# Tuning a nanobody against a Rhodobacterales thioesterase

The nanobody covers a patch of β-strands and two neighboring loops on a thioesterase from Rhodobacterales. The strands mix aliphatic side chains with a glutamate, a lysine and a histidine. One loop is made of small and polar residues, while the other carries arginine, lysine and proline. Every structure and effect described here comes from computational prediction, and no binding was measured.

Target sequence: MRQVPTVKQDYLYFEELKTRWRDSDVYGHMNNAVFYEYADTIVNSWLINKGSLNVPSSKTVGLVVETRCTYFSELKFPDLVTAGLKLNKLGNSSVHYEIGLFSNFEEKTAARISFIHVFVDVKTRKPKKIPSKLLEPLKSLMKD

Starting nanobody: EVQLVESGGGLVQAGGSLRLSCVASGINIGNHFMAWYRQPPGNERDWVATIFTYGTSYADSVKGRFTVSRDNAKNTLYLQMNSLEPEDTATYYCWDDYNNIWGQGTLVTVSS

Co-folded model of the target and the binder:
């Protein structure tokens, strides 16, 4: 099934990200690698601010195991990028985030990013249950 | 109904090989975070191997001998077990993180 653009109402947490001149190609188009940096940034920013992330002292670590981007329109310098965050699913050990990137004041996403964390033992990589203190904050990223 | 069904267990001599299968129904296992566990007789369930989108990980006791893989066309997770030892005797379970479900298990017995 082909994905379609989403809208700001589909997301529950937002951050603004400034584009940088160095992030563009010679035609002004945003480097695709930067989209993945934006996704990583908003997820970790949320974890620090809401999720009580304790790195590296924790015995459990969240590993990124998938990042997939569907691109609908261009992002350009000097656009203001709004990143919206939501959860599509909570597994026993996995968190399935979605990030929507919006250009300037546009209502439809320029890109939708699937971003999956799995929680594992830091030494062995054995699966670990999502830390219990994260569960209520994570549920706040899911629509009712 | 979402279900995982393991098969391929049996009796094998030490040094032998077996391939376990875990067939999923009611879901598409595609990129799910999945694992194999085993429960030796009279003991707790131990982690064996994990498969995720970009890789696999293994318990130290099975590294180099076991390989986890999946075939999305058959909606099946596999565990290839080589150089089996009597200590590998256990009931082997398939686990799907996304739905937090387990199969019923398949017994592997390794004789000396």
């Amino acid at each position: 099934m082909r994905q379609v653009p989403t809208v700001k109402q589909d997301y529950l947490y937002f951050e603004e990200l400034k584009t940088r001149w160095r992030d563009s190609d010679v035609y002004g188009h945003m480097n695709n690698a930067v989209f993945y940096e934006y996704a990583d940034t908003i997820v970790n920013s949320w974890l620090i601010n809401k999720g009580s992330l304790n790195v590296p002292s924790s015995k459990t670590v969240g590993l990124v195991v998938e990042t997939r981007c569907t691109y609908f329109s261009e992002l350009k310098f000097p656009d203001l990028v709004t990143a919206g965050l939501k959860l599509n699913k909570l597994g026993n050990s996995s968190v399935h985030y979605e990030i929507g990137l919006f250009s300037n004041f546009e209502e439809k996403t320029a890109a939708r990013i699937s971003f999956i964390h799995v929680f594992v033992d830091v030494k062995t990589r054995k699966p670990k249950k999502i830390p219990s203190k994260l569960l209520e904050p994570l549920k706040s990223l899911m629509k009712d | 109904e979402v279900q995982l069904v393991e098969s391929g267990g049996g009796l094998v001599q030490a040094g032998g090989s077996l391939r376990l299968s875990c067939v999923a129904s009611g879901i598409n296992i595609g990129n799910h975070f999945m694992a194999w566990y085993r429960q030796p007789p009279g003991n707790e369930r131990d982690w064996v191997a994990t498969i995720f989108t970009y890789g696999t990980s293994y318990a130290d006791s099975v590294k180099g001998r076991f390989t986890v893989s999946r075939d999305n066309a058959k909606n099946t997770l596999y565990l290839q077990m080589n150089s089996l030892e009597p200590e590998d005797t256990a009931t082997y379970y398939c686990w799907d993180d996304y739905n937090n479900i387990w199969g019923q298990g398949t017994l592997v017995t390794v004789s000396s």

Numbering is sequential along each chain, rather than by an antibody scheme. At the start, the binder's CDR3 sits against the target's Gly91–Ser93 loop, CDR2 meets target Val65 and Glu66, and framework Trp47 lies along target Arg125–Pro127. Each mutant is compared with the parent sequence, meaning the best design so far.

## 1. Thr50Leu

This CDR2 swap gives a large predicted loss. Thr50 only grazes target Pro127, and leucine packs against it properly, but binder Trp47 loses target Arg125 and Lys126, and binder Phe33 loses target Ser93. The extra bulk may shift the binder, at a cost that new hydrogen bonds from the CDR2 backbone to target Glu66 do not repay.

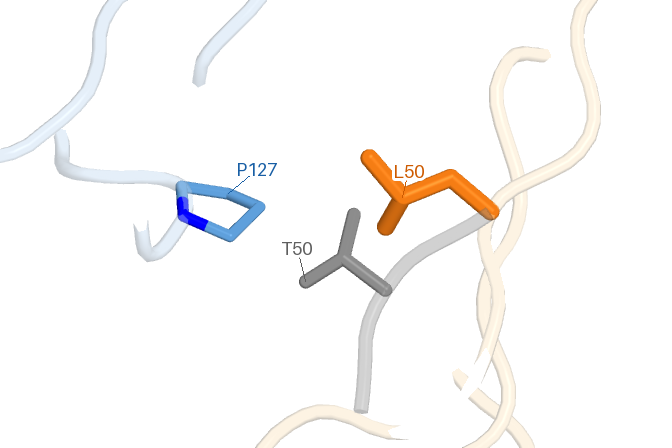
Thr50Leu beside target Pro127, with the old side chain in gray, the new one in orange and the target in blue. Each close-up shows one of several predicted models, with close polar atoms joined by dashes; the text counts only contacts that most of the models share.

## 2. Tyr98Ile

Tyr98Ile, in CDR3, is computed to be favorable. Isoleucine rests on target Lys89 and His96 just as tyrosine does, and new hydrogen bonds link binder His32 to target Lys89 and binder Asp97 to target Ser93. The smaller hydrophobic side chain plausibly lets its neighbors settle closer. This mutant becomes the parent sequence.

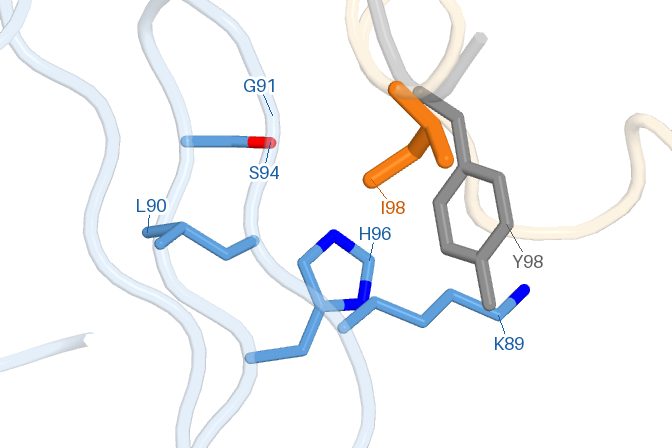
Tyr98Ile with target Lys89, Ser94 and His96.

## 3. Phe52Tyr/Ile98Lys

With Phe52Tyr and Ile98Lys, computed binding goes down sharply. In CDR2, Tyr52 keeps the contacts with target Val65 and Val118. Lys98 still touches target Lys89 but leaves His96, and binder His32 loses its hydrogen bond. Placing one positive charge beside another is a likely problem, although neither swap is tested alone.

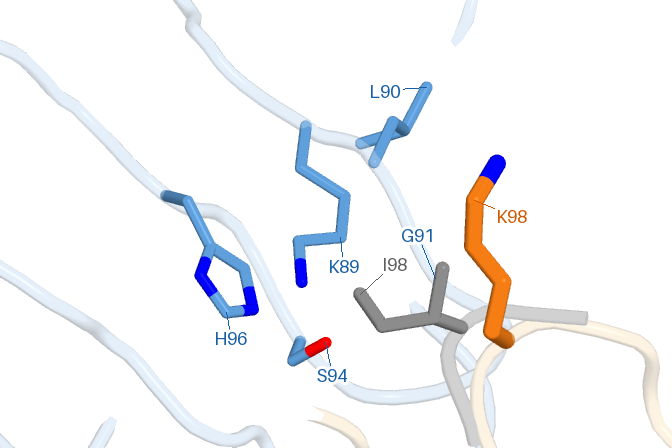
Ile98Lys near target Lys89 and His96.

## 4. Phe33Leu/Asp97Thr

Pairing Phe33Leu in CDR1 with Asp97Thr in CDR3 is expected to hurt badly. In the parent sequence, Phe33 lies against target Ser93, Ser94, Val118 and Pro127, while Asp97 hydrogen-bonds to the target backbone from Asn92 to Ser94 and to both serine side chains. The mutant cannot be placed reliably, so its contacts are unknown, and either swap could be responsible.

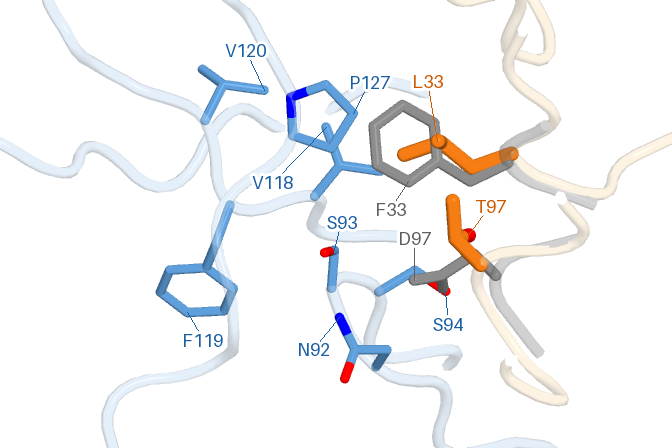
Phe33Leu/Asp97Thr laid onto the parent's pose, with target Asn92, Ser93, Ser94, Val118 and Pro127.

## 5. Phe33Leu/Asp97Phe

Phe33Leu together with Asp97Phe is computed to be strongly unfavorable. No dependable binding geometry emerges. A phenyl ring cannot accept the hydrogen bonds that aspartate takes from the target loop, though the smaller side chain at binder position 33 may also contribute.

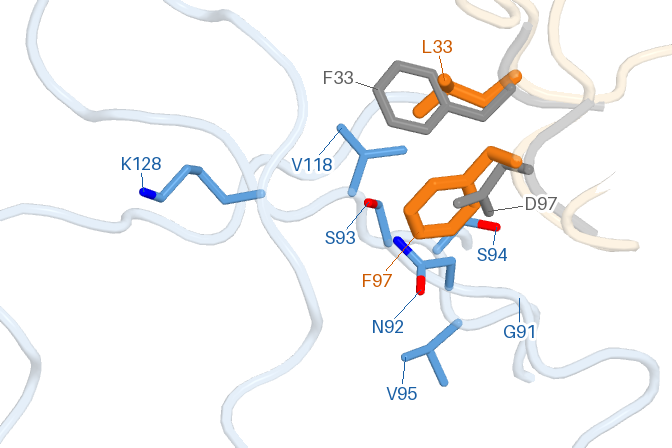
Phe33Leu/Asp97Phe superimposed on the parent's pose, with target Gly91 through Val95 and Val118.

## 6. Ser57Thr/Asn100Gly

Ser57Thr in CDR2 plus Asn100Gly in CDR3 yields a predicted loss. Position 57 gives up its faint contact with target Arg125, and Gly100 only brushes target Asn92, where asparagine packs. Binder Asp46 gains a salt bridge to target Lys126, but binder His32 loses its hydrogen bond to target Lys89. Thinner contact at the swapped sites may explain the result.

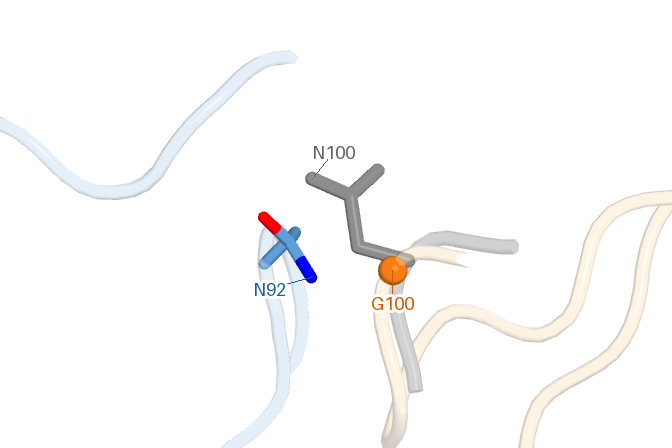
Asn100Gly next to target Asn92.

## 7. Trp95Leu/Asp97His

The CDR3 swaps Trp95Leu and Asp97His bring a large predicted loss. In the parent sequence, Trp95 touches target Asn92 and Pro127, but the mutant's position on the target is uncertain. Histidine is bulkier than aspartate and lacks its negative charge, so it probably suits the loop poorly. Its effect cannot be separated from that of losing the tryptophan.

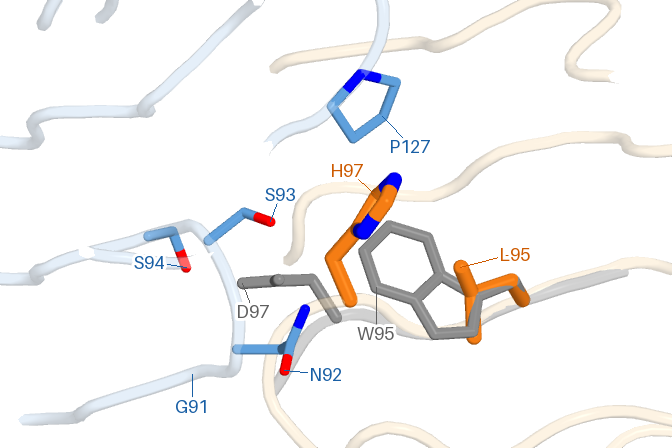
Trp95Leu/Asp97His overlaid on the parent's pose, with target Gly91 through Ser94 and Pro127.

## 8. Thr53Tyr/Ser57Val

Computed binding goes down with Thr53Tyr and Ser57Val, both in CDR2. Tyr53 trades threonine's hydrogen bond to target Glu66 for packing on Glu66 and Ile116, while Val57, like serine, hardly reaches target Arg125. Binder His32 loses its bond to target Lys89, and binder Asn31 now holds that lysine through its backbone instead. The added packing seems not to compensate for the disturbed polar contacts.

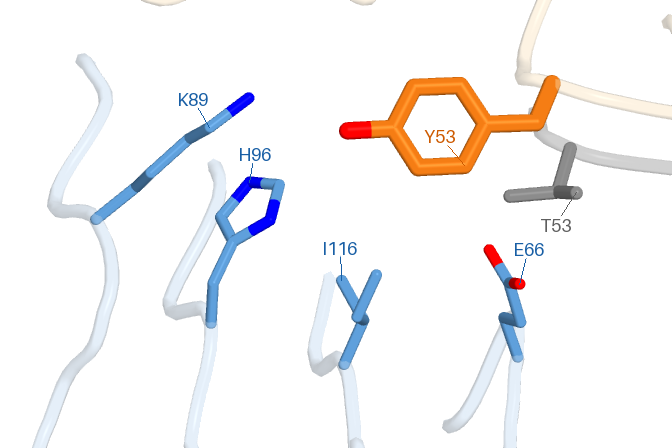
Thr53Tyr with target Glu66, Lys89, His96 and Ile116.

## 9. Asn31Asp/Phe33Tyr

The CDR1 pair Asn31Asp and Phe33Tyr leaves predicted binding about level. Asn31, which bonds to target Glu66 in the starting design, bonds to target Lys89 in the parent sequence, and aspartate turns this into a salt bridge. Tyr33 keeps the packing partners of phenylalanine. Binder His32 loses its own bond to the lysine, perhaps offsetting the bridge. Neither swap is kept.

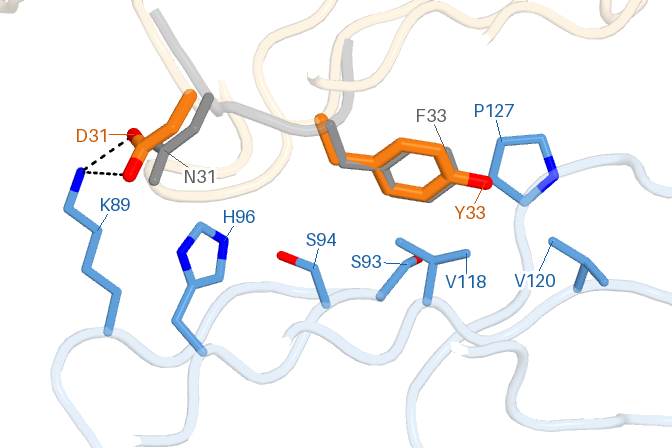
Asn31Asp/Phe33Tyr with target Lys89, Ser93, Ser94, Val118 and Pro127.

## 10. Asp97Tyr/Ile98Gln

Asp97Tyr with Ile98Gln is expected to hurt severely. The modelled complex is too uncertain to read contacts from. Tyrosine presumably cannot reproduce aspartate's hydrogen bonds in the target loop, and glutamine puts a polar group where isoleucine packs on target Lys89 and His96.

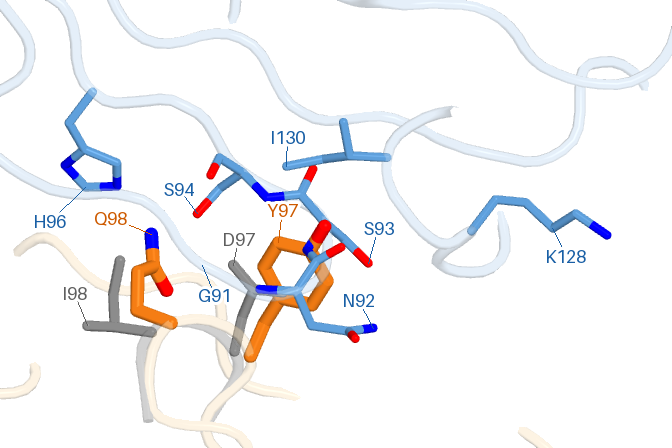
Asp97Tyr/Ile98Gln laid onto the parent's pose, with target Gly91 through Ser94 and His96.

## 11. Phe52Trp/Asn100Ser

Phe52Trp combined with Asn100Ser is computed to be roughly neutral. Trp52 stays on target Val65 but leaves Val118, Ser100 only skims target Asn92, and binder Trp95 loses target Pro127. These lost contacts appear dispensable, unless the swaps mask each other. The parent sequence stays as it is.

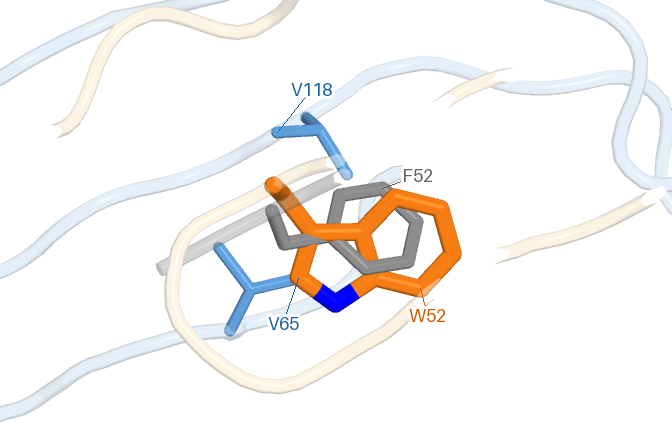
Phe52Trp with target Val65 and Val118.

## 12. Asp97Ser

On its own, Asp97Ser causes a large predicted loss. The parent's hydrogen-bond network with target Asn92, Ser93 and Ser94 gives way to a complex with no trustworthy orientation. Changing position 97 is therefore enough to do this. Serine is polar, but it may be too short, and it carries no charge.

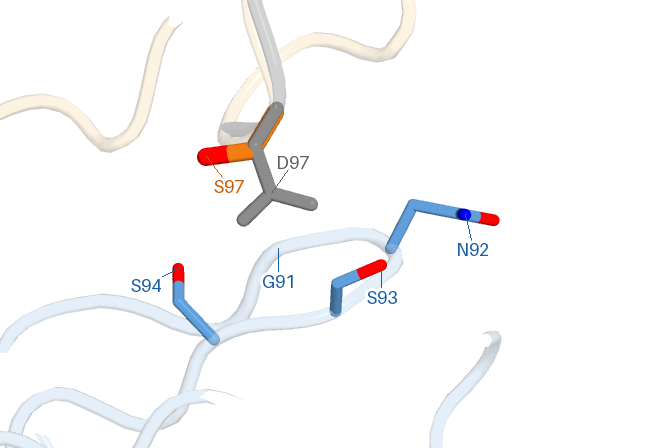
Asp97Ser superimposed on the parent's pose, with target Gly91 through Ser94.

## 13. Asn31Leu

Asn31Leu is computed to be unfavorable. The hydrogen bond to target Lys89 disappears, and leucine finds no lasting partner. Binder His32 also lets go of that lysine, while binder Phe33 and Asp97 each lose a contact with target Ser93. Since the mutant carrying Asp31 holds level, this position seems to need a hydrogen-bond acceptor.

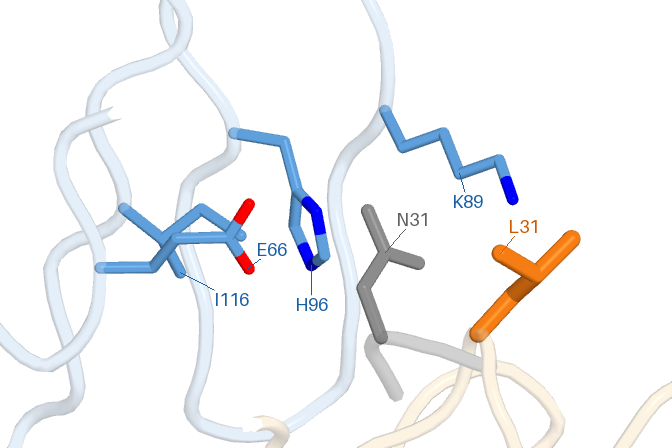
Asn31Leu among target Glu66, Lys89, His96 and Ile116.

## 14. Ser57Phe/Asn100Gln

Ser57Phe with Asn100Gln is expected to help. Where serine scarcely meets target Arg125, phenylalanine packs against both Arg125 and Leu63, and Gln100 keeps the contact with target Asn92. The predicted gain comes even though binder Trp95 leaves target Pro127 and binder Asp97 loses its bond to the side chain of target Ser93. The ring reaches surface that threonine and valine miss, making it the likelier contributor, but no mutant isolates it. Both swaps enter the parent sequence.

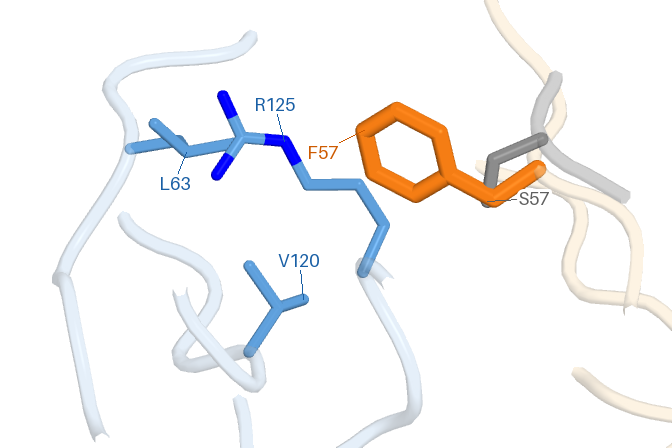
Ser57Phe with target Leu63, Val120 and Arg125.

## 15. Asp97Asn

Asp97Asn sends computed binding down steeply. Aspartate grips the target backbone from Asn92 to Ser94, whereas the mutant has no reliable placement. Asparagine is nearly the same size, but it is neutral and replaces an acceptor oxygen with a donor group. This suggests that the loop needs the carboxylate itself, which fits every other swap at this position.

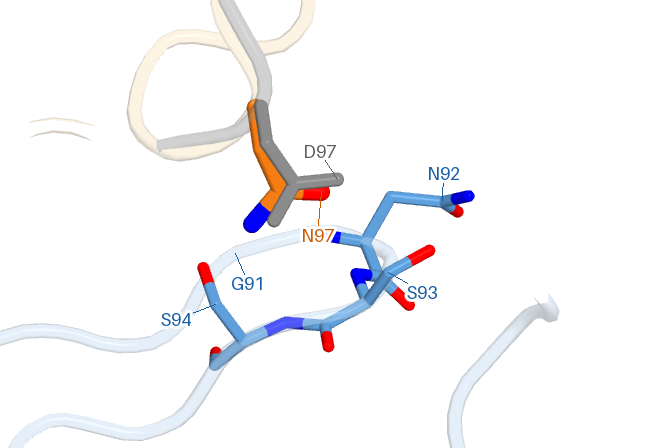
Asp97Asn overlaid on the parent's pose, with target Gly91 through Ser94.

## What this target wants

The best design overall is mutant 14, which carries Ser57Phe/Tyr98Ile/Asn100Gln. It shows a large predicted gain over the start, and its interface is modelled with confidence.

Final sequence: EVQLVESGGGLVQAGGSLRLSCVASGINIGNHFMAWYRQPPGNERDWVATIFTYGTFYADSVKGRFTVSRDNAKNTLYLQMNSLEPEDTATYYCWDDINQIWGQGTLVTVSS

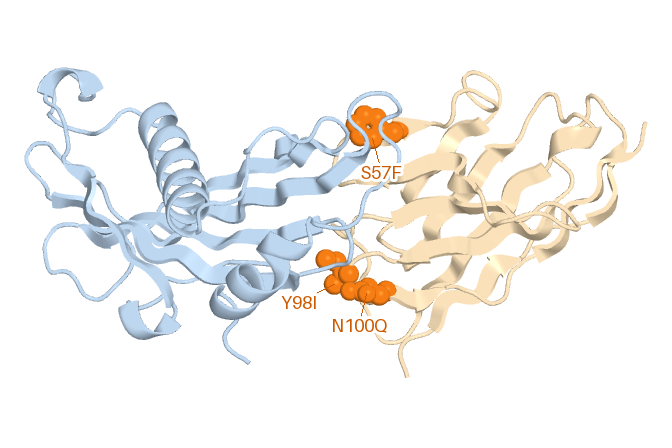
The final complex, with the target in pale blue, the binder in pale orange and the side chains of Ser57Phe/Tyr98Ile/Asn100Gln as orange spheres.

Above all, the predictions favor aspartate at binder position 97, facing target Asn92–Ser94. Around target Lys89, they favor a compact hydrophobic residue at binder position 98 and hydrogen-bond partners at 31 and 32. Binder Thr53 supplies a similar polar link to target Glu66.

Aromatic binder residues provide much of the modelled packing: Phe33 on target Val118 and Pro127, Trp47 along the basic loop, Phe52 on target Val65, and Phe57 on target Leu63 and Arg125. Judging from paired swaps, Tyr33 and Trp52 appear tolerated, and position 100 has some freedom.

The predictions argue against replacing binder Asp97, even with asparagine, and against leucine at 31 or 50. With less certainty, they also disfavor lysine at 98 and tyrosine at 53.